# Designing a minibinder against ribonucleoside-diphosphate reductase

An exposed protein strand poses a chemical puzzle. Its backbone offers hydrogen bonds, but water already satisfies them, so a binder must replace that water while fitting the surrounding side chains. On this ribonucleoside-diphosphate reductase from Hyphomicrobiales, those neighbors include cysteines, aromatic rings and positively charged arginines.

Target sequence: MSRERLPNCRPCETIDVVHGGIVYTAGIGRYDDGRIAEVFLNAAKSGTAVQAIAHDSAVLISFALQYGAPVEAMRAALARDADGAATGPVGALLDLLAEGDR

Starting minibinder, 92 residues: HRRRRIRKMNWAAKSPKIAAEELQEFLKENGYSVDLSSLEIEEDEDHRSVLARLKKAVGGILRGIELEPVSAGIDDGGPTYLLMIEFEEEEQ

Predicted structure:
Amino acid sequence: MSRERLPNCRPCETIDVVHGGIVYTAGIGRYDDGRIAEVFLNAAKSGTAVQAIAHDSAVLISFALQYGAPVEAMRAALARDADGAATGPVGALLDLLAEGDR
Amino acid sequence: HRRRRIRKMNWAAKSPKIAAEELQEFLKENGYSVDLSSLEIEEDEDHRSVLARLKKAVGGILRGIELEPVSAGIDDGGPTYLLMIEFEEEEQ
């Protein structure tokens, strides 16, 4: 029911998420037990609509994670193209996170 | 022959001061000779100022250091700060 918060300073891993020829930097934070608890997502160009959407999407994912949403449930809800690939960087990020949990 | 590899470590911190404190602990735990406690970083000091002061203090000991605001939505909408370092260490 309540949000499971992270401490004021915590380890964070970074990975590149490549989608549509654009490289995004993703940050991933975990609880002490290893469950994914937060994400950051930054596009290369600040001040763009792409960056604003990526930023807000990552904030909403982090809220959902801290309220207990499974990564797979969020991943499964996102759009796919005809080849089965993620249509945007958020889906690409969640795909990478789901692979790391396997 | 000992190999050296490039390592990256990152922390998400509530403030630039907290990030700097974590960097000091990392440097101490890993045997670096730099002491950051003398910088007297203020609670509300801008992250760009903190980064500039950290870069000057560490010099070439690290291959890279960055400190930038990010948003995770975890603390009432205020920015979180991502401290990122890159350094060389010997492989074990």

All the structures and binding effects here come from calculation, with no experimental measurement. Each round makes substitutions in the binder and compares the result with the template, the best design so far.

## The first strand and the loop contacts

Problem: In round 1, what does A12Y/D75E/T80H do to the first strand, a loop and the third strand?

Solution: Predicted binding is far weaker. In the template, A12 pairs its backbone with target R10, both A12 and T80 rest against target F40, and D75 grazes target R3 and R5. The variant has no reliable pose, so crowding around F40 is only a possible explanation.

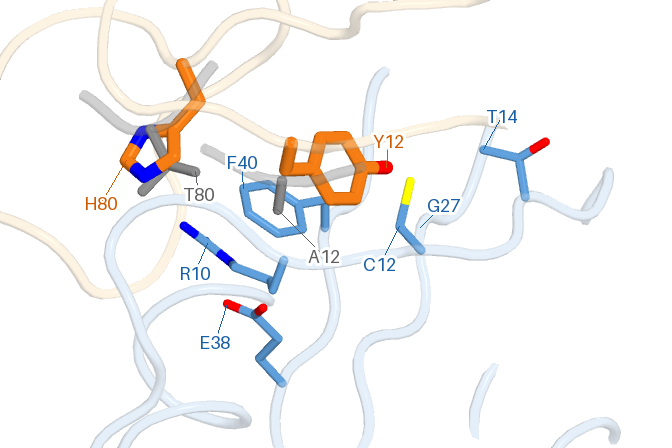
A12Y and T80H near target R10, C12 and F40, with old side chains gray, new ones orange and target residues blue. Dashes in these pictures mark polar contacts in a single prediction; some don't hold up in repeat predictions, and the text doesn't count them.

Problem: Round 2 alters the first and second strands. How does N10Q/A72M fare?

Solution: It ranks lower. Binder N10 hydrogen-bonds to the backbone of target C12, while A72 only brushes target V59. Glutamine's extra length might spoil the bonding geometry, but the variant's placement is too uncertain to tell.

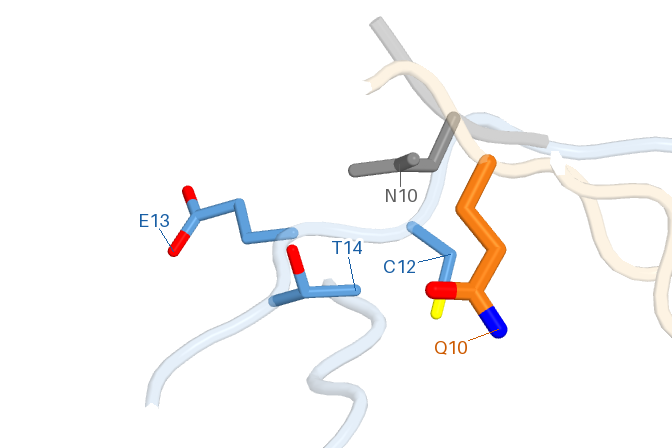
N10Q beside target C12, E13 and T14.

Problem: What happens in round 3 when A12E/A13P/K14Q replaces a run of neighboring residues?

Solution: The calculation strongly disfavors it. The original stretch pairs with the backbones of target R10 and N8, with A13 against target C9. No dependable pose emerges. Proline, which lacks a backbone NH and fits strands poorly, is one suspect.

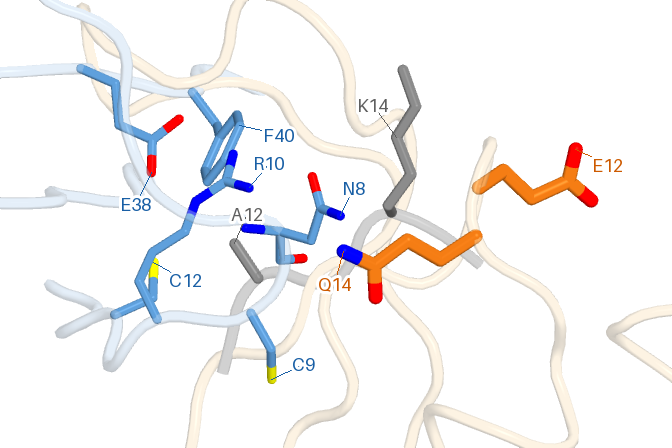
A12E and K14Q near target N8, R10 and F40, with the variant laid onto the earlier design's pose.

Problem: Round 4 changes two loops with K14N/I74L. What is the effect?

Solution: The predicted effect is positive, and this becomes the template. Binder N14 keeps lysine's backbone pairing with target N8 and adds hydrogen bonds to target N8 and R10, a natural role for a short amide. Where I74 lay against target R3, L74 meets S62 and F63 on the target helix, offering a nonpolar partner to the aromatic ring. Either substitution could be responsible.

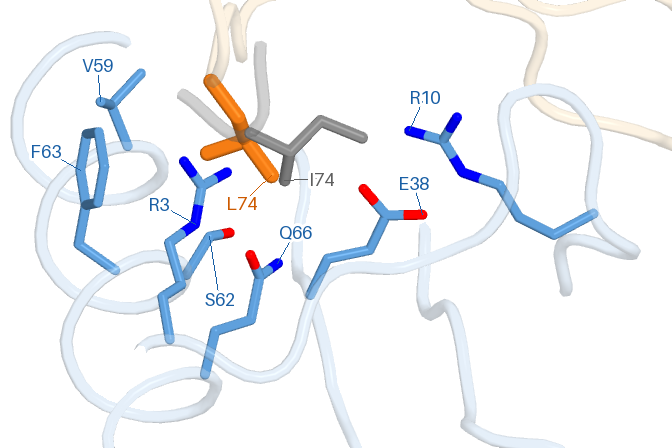
I74L among target R3, S62 and F63.

Problem: How do the first-strand tryptophans of N10W/A12W perform in round 5?

Solution: They underperform badly in silico. Both keep their backbone pairing. W10 spreads onto target T14 and F40 but loses asparagine's additional bond to target C12. W12 reaches target G27 through G29, E38 and V39, while binder A13 leaves target C9. The large rings may be wedging the strands out of their preferred fit.

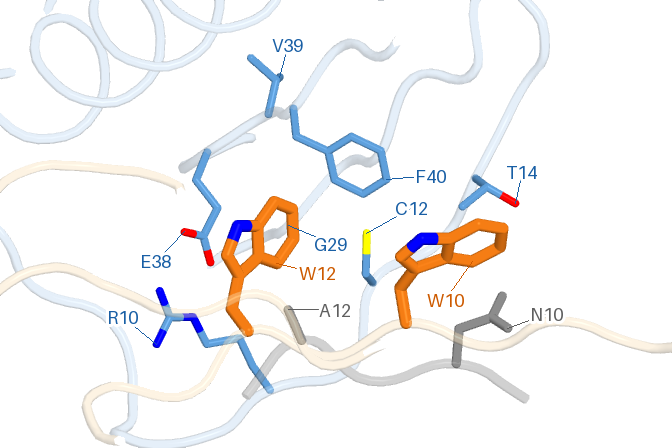
A12W and N10W near target R10, C12, T14 and F40.

## The second strand, the helix and their neighbors

Problem: Round 6 enlarges nonpolar side chains in the first and second strands. Does A13I/V70I matter?

Solution: The ranking is essentially unchanged, so the template stays. I13 touches target C9 as alanine did. I70 keeps valine's contact with target F40 and adds a backbone hydrogen bond to target N42. Both sites appear to tolerate isoleucine.

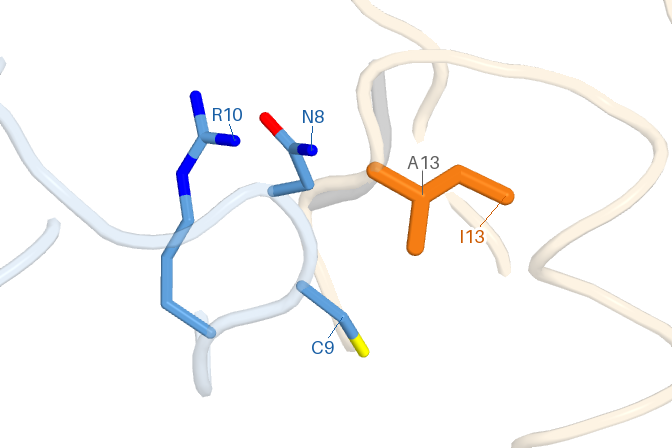
A13I beside target N8, C9 and R10.

Problem: What comes of E22K/S71T, in the first helix and second strand, in round 7?

Solution: Predicted binding is about the same, and neither substitution is kept. K22 contacts target C9 just as glutamate did, suggesting that charge matters little there. T71 settles against target F40, which serine only grazed, while binder A13 loses target C9.

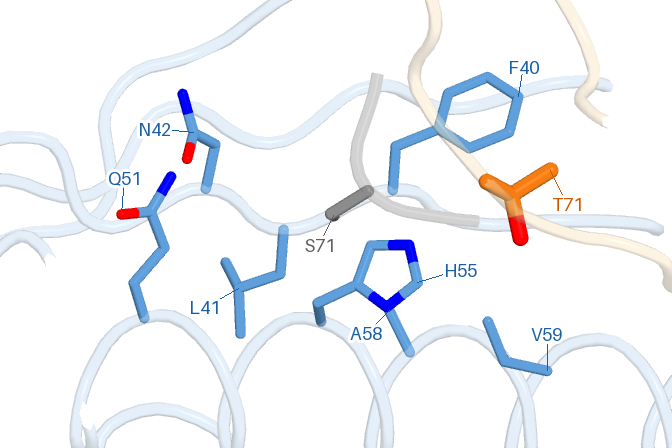
S71T near target F40, H55 and V59.

Problem: Round 8 tries E22L/G73D in the same helix and strand. Where does it rank?

Solution: It ranks below the template. L22 still touches target C9, and neither glycine nor aspartate at 73 has a lasting target contact. Binder W11 and A13 both lose target C9, although W11 gains target P11 and binder D75 meets target R5. That rearrangement may be the cost, but its cause is unclear.

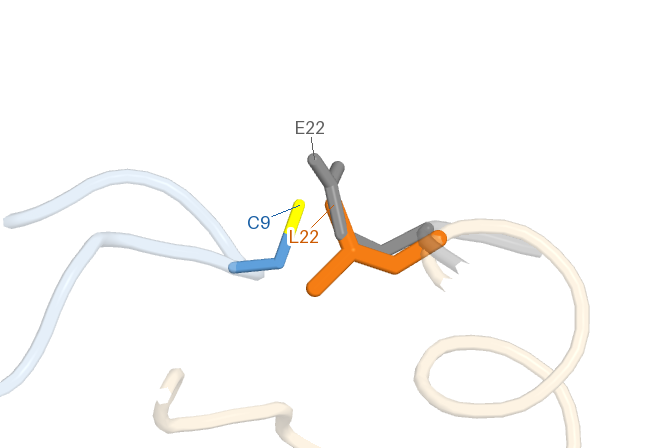
E22L beside target C9.

Problem: In round 9, what follows when S71E/D75S moves a negative charge from a loop to the second strand?

Solution: Predicted binding is weaker. E71 lies against target H55, which serine barely reached. The template's D75 forms salt bridges with target R3 and R5, and neutral serine loses them. Binder D76 picks up R5, apparently without making up the difference.

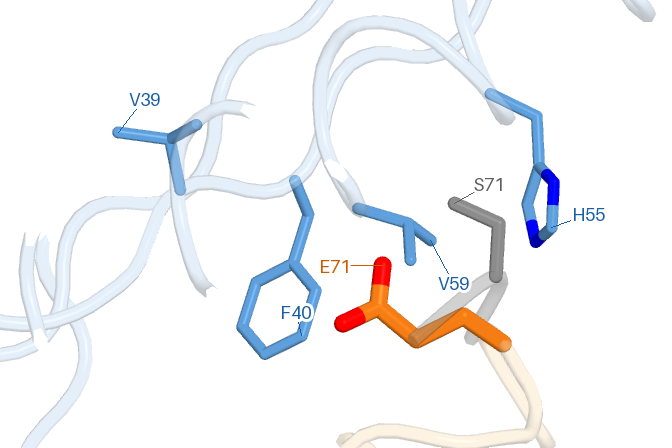
S71E near target F40, H55 and V59, with the old binder laid onto the new pose.

## Across the sheet and its loops

Problem: Round 10 touches all three strands. How does A13N/A72N/L82Y do?

Solution: The predicted effect is strongly negative. In the template, A13 and L82 give nonpolar cover to target C9 and C12 respectively, and A72 skims target H55 and V59. More polar replacements may suit these surfaces poorly, though there is no trustworthy pose to check.

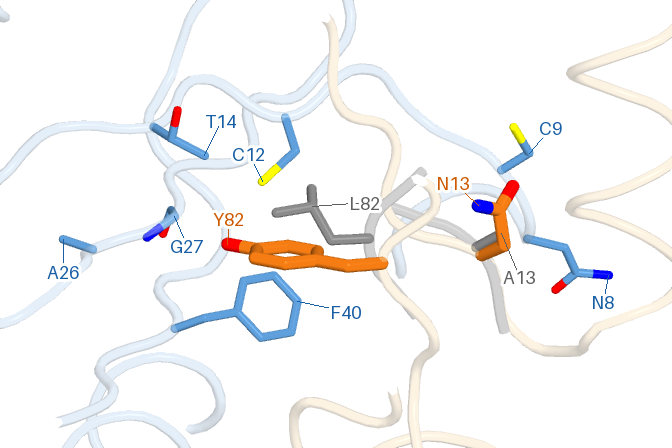
L82Y and A13N near target C9, C12 and T14.

Problem: What does S71T/L74F/D75S do to the second strand and the following loop in round 11?

Solution: It is disfavored by the calculation. T71 now leans on target H55. F74 retains leucine's partners, adds target R3, V59 and Q66, and makes a backbone hydrogen bond to R3. Yet S75 again gives up the salt bridges, even as binder D76 takes over both arginines. Rounds 9 and 11 together hint that the acid is better placed at 75.

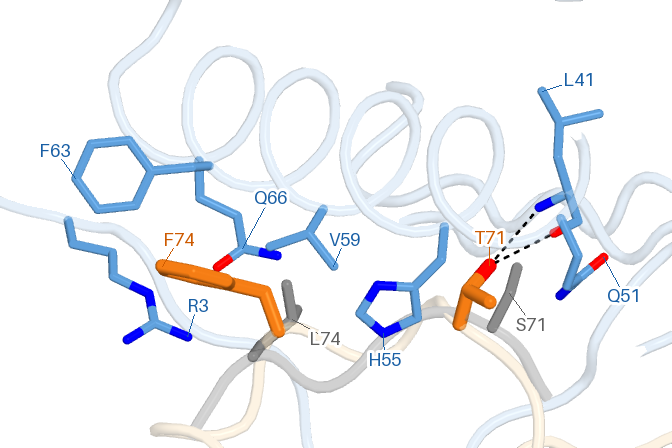
L74F and S71T near target R3, H55, V59 and F63.

Problem: Round 12 enlarges side chains in two strands and a loop. How is A12T/N14H/L82F ranked?

Solution: Far lower than the template. T12 keeps its backbone pairing and adds a hydrogen bond to target R10, but its packing shifts from R10 to target C12. H14 reproduces asparagine's bonds, F82 extends from target C12 to T14, and binder W11 gains target P11. These contacts do not explain the drop, although extra bulk near C12 might.

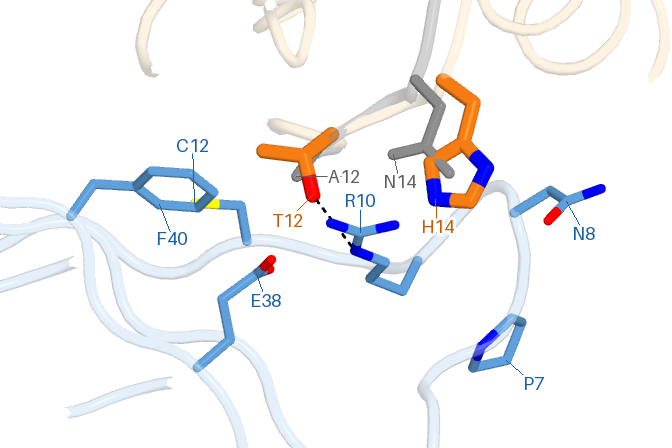
A12T and N14H near target N8, R10, C12 and F40.

Problem: In round 13, what is the result of V70H/L74M in the second strand and its loop?

Solution: The variant underperforms in silico. H70 stays on target F40 and adds a hydrogen bond to target N42. M74 keeps target S62 but loses F63, so flexible methionine may cover the helix less well than leucine.

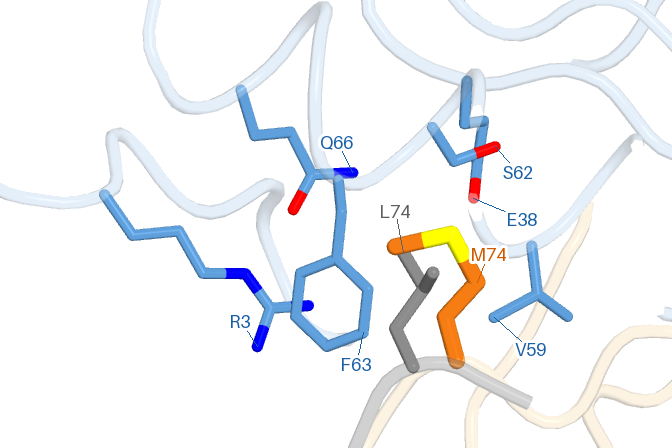
L74M near target S62 and F63.

Problem: Round 14 spans the first strand, the first helix and a loop. What does A13V/E22Q/E43D bring?

Solution: Predicted binding is stronger, and all three substitutions enter the template. V13 and Q22 touch target C9 like their predecessors, binder I18 loses that contact, and position 43 has no stable target contact before or after. The contacts offer little explanation. Valine's preference for strands could help, but similarly branched isoleucine brought no gain in round 6.

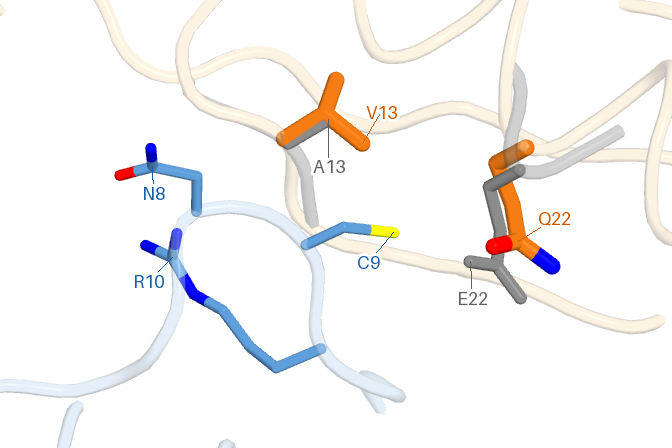
A13V and E22Q beside target N8, C9 and R10.

Problem: How does A12Y/L74Y, with tyrosines in the first strand and a loop, fare in round 15?

Solution: It ranks much lower. Y12 preserves alanine's contacts and also reaches target C12 and G27. Y74 hydrogen-bonds to target S62 and meets V59, but abandons target R3 and F63. Binder A72 also loses a backbone hydrogen bond to target H55. Crowding at 12 and lost cover on F63 are both plausible causes.

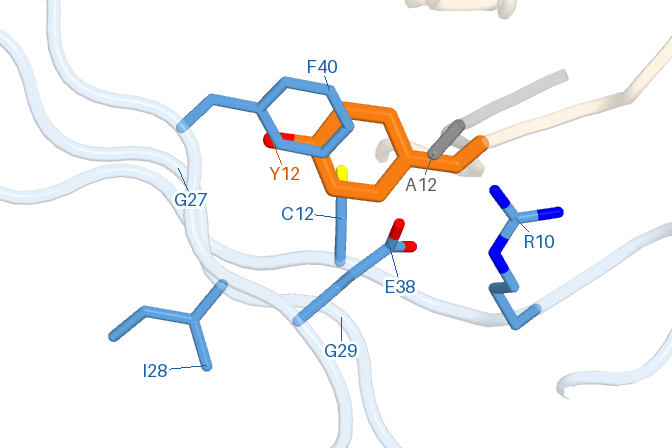
A12Y near target R10, C12, G27 and F40.

Problem: Round 16 changes the second and third strands. What does S71G/T80I do?

Solution: It outperforms the template in silico and replaces it. Serine at 71 rested against target F40, whereas glycine barely reaches F40 or H55. I80 keeps threonine's contact with F40 but swaps a hydroxyl for hydrocarbon, which may suit the ring better. Binder A12 gains target C12, while A72 loses its bond to target H55. Neither substitution can be credited alone.

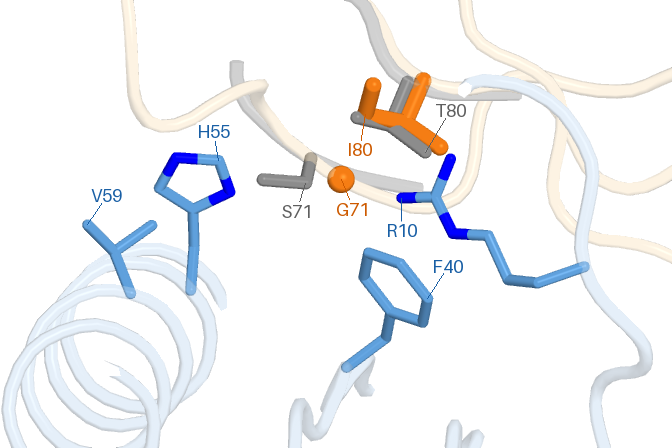
S71G and T80I near target R10, F40 and H55.

## What the target wants

The best design comes from round 16 and carries A13V/K14N/E22Q/E43D/S71G/I74L/T80I. It ranks far above the start, with a confidently predicted interface.

Final sequence: HRRRRIRKMNWAVNSPKIAAEQLQEFLKENGYSVDLSSLEIEDDEDHRSVLARLKKAVGGILRGIELEPVGAGLDDGGPIYLLMIEFEEEEQ

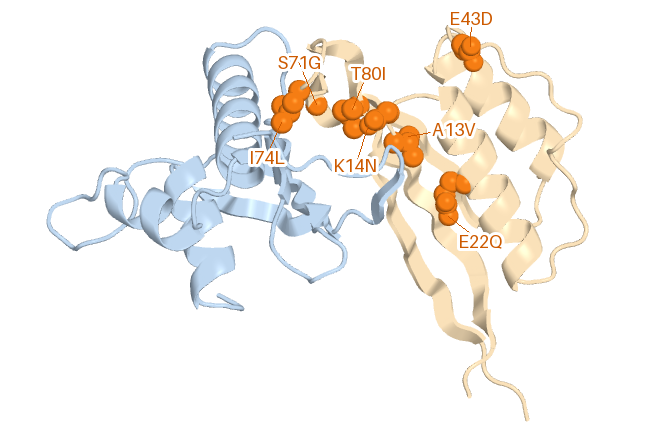
The whole final complex, with the target pale blue, the binder pale orange and side chains that differ from the start as orange spheres.

The predictions favor a paired strand in which binder N10, A12 and N14 bond to the backbones of target C12, R10 and N8. Asparagine suits both ends, and position 12 appears to need a small side chain. Every variant enlarging it ranks far lower, though always alongside other substitutions.

Around that strand, the calculations favor mostly nonpolar cover: binder W11 and V13, with neutral Q22, on target C9; binder L82 on target C12; and binder V70 and I80 on target F40, with tiny G71 nearby. In the loop, they prefer leucine at 74 against target S62 and F63, and aspartate at 75 for target R3 and R5.

The predicted warning signs are bulk at 10 or 12, proline or asparagine at 13, aromatic rings at 74 or 82, and loss of the acid at 75. Each is inferred from combined substitutions, but together they suggest that this site rewards a close fit more than additional contacts.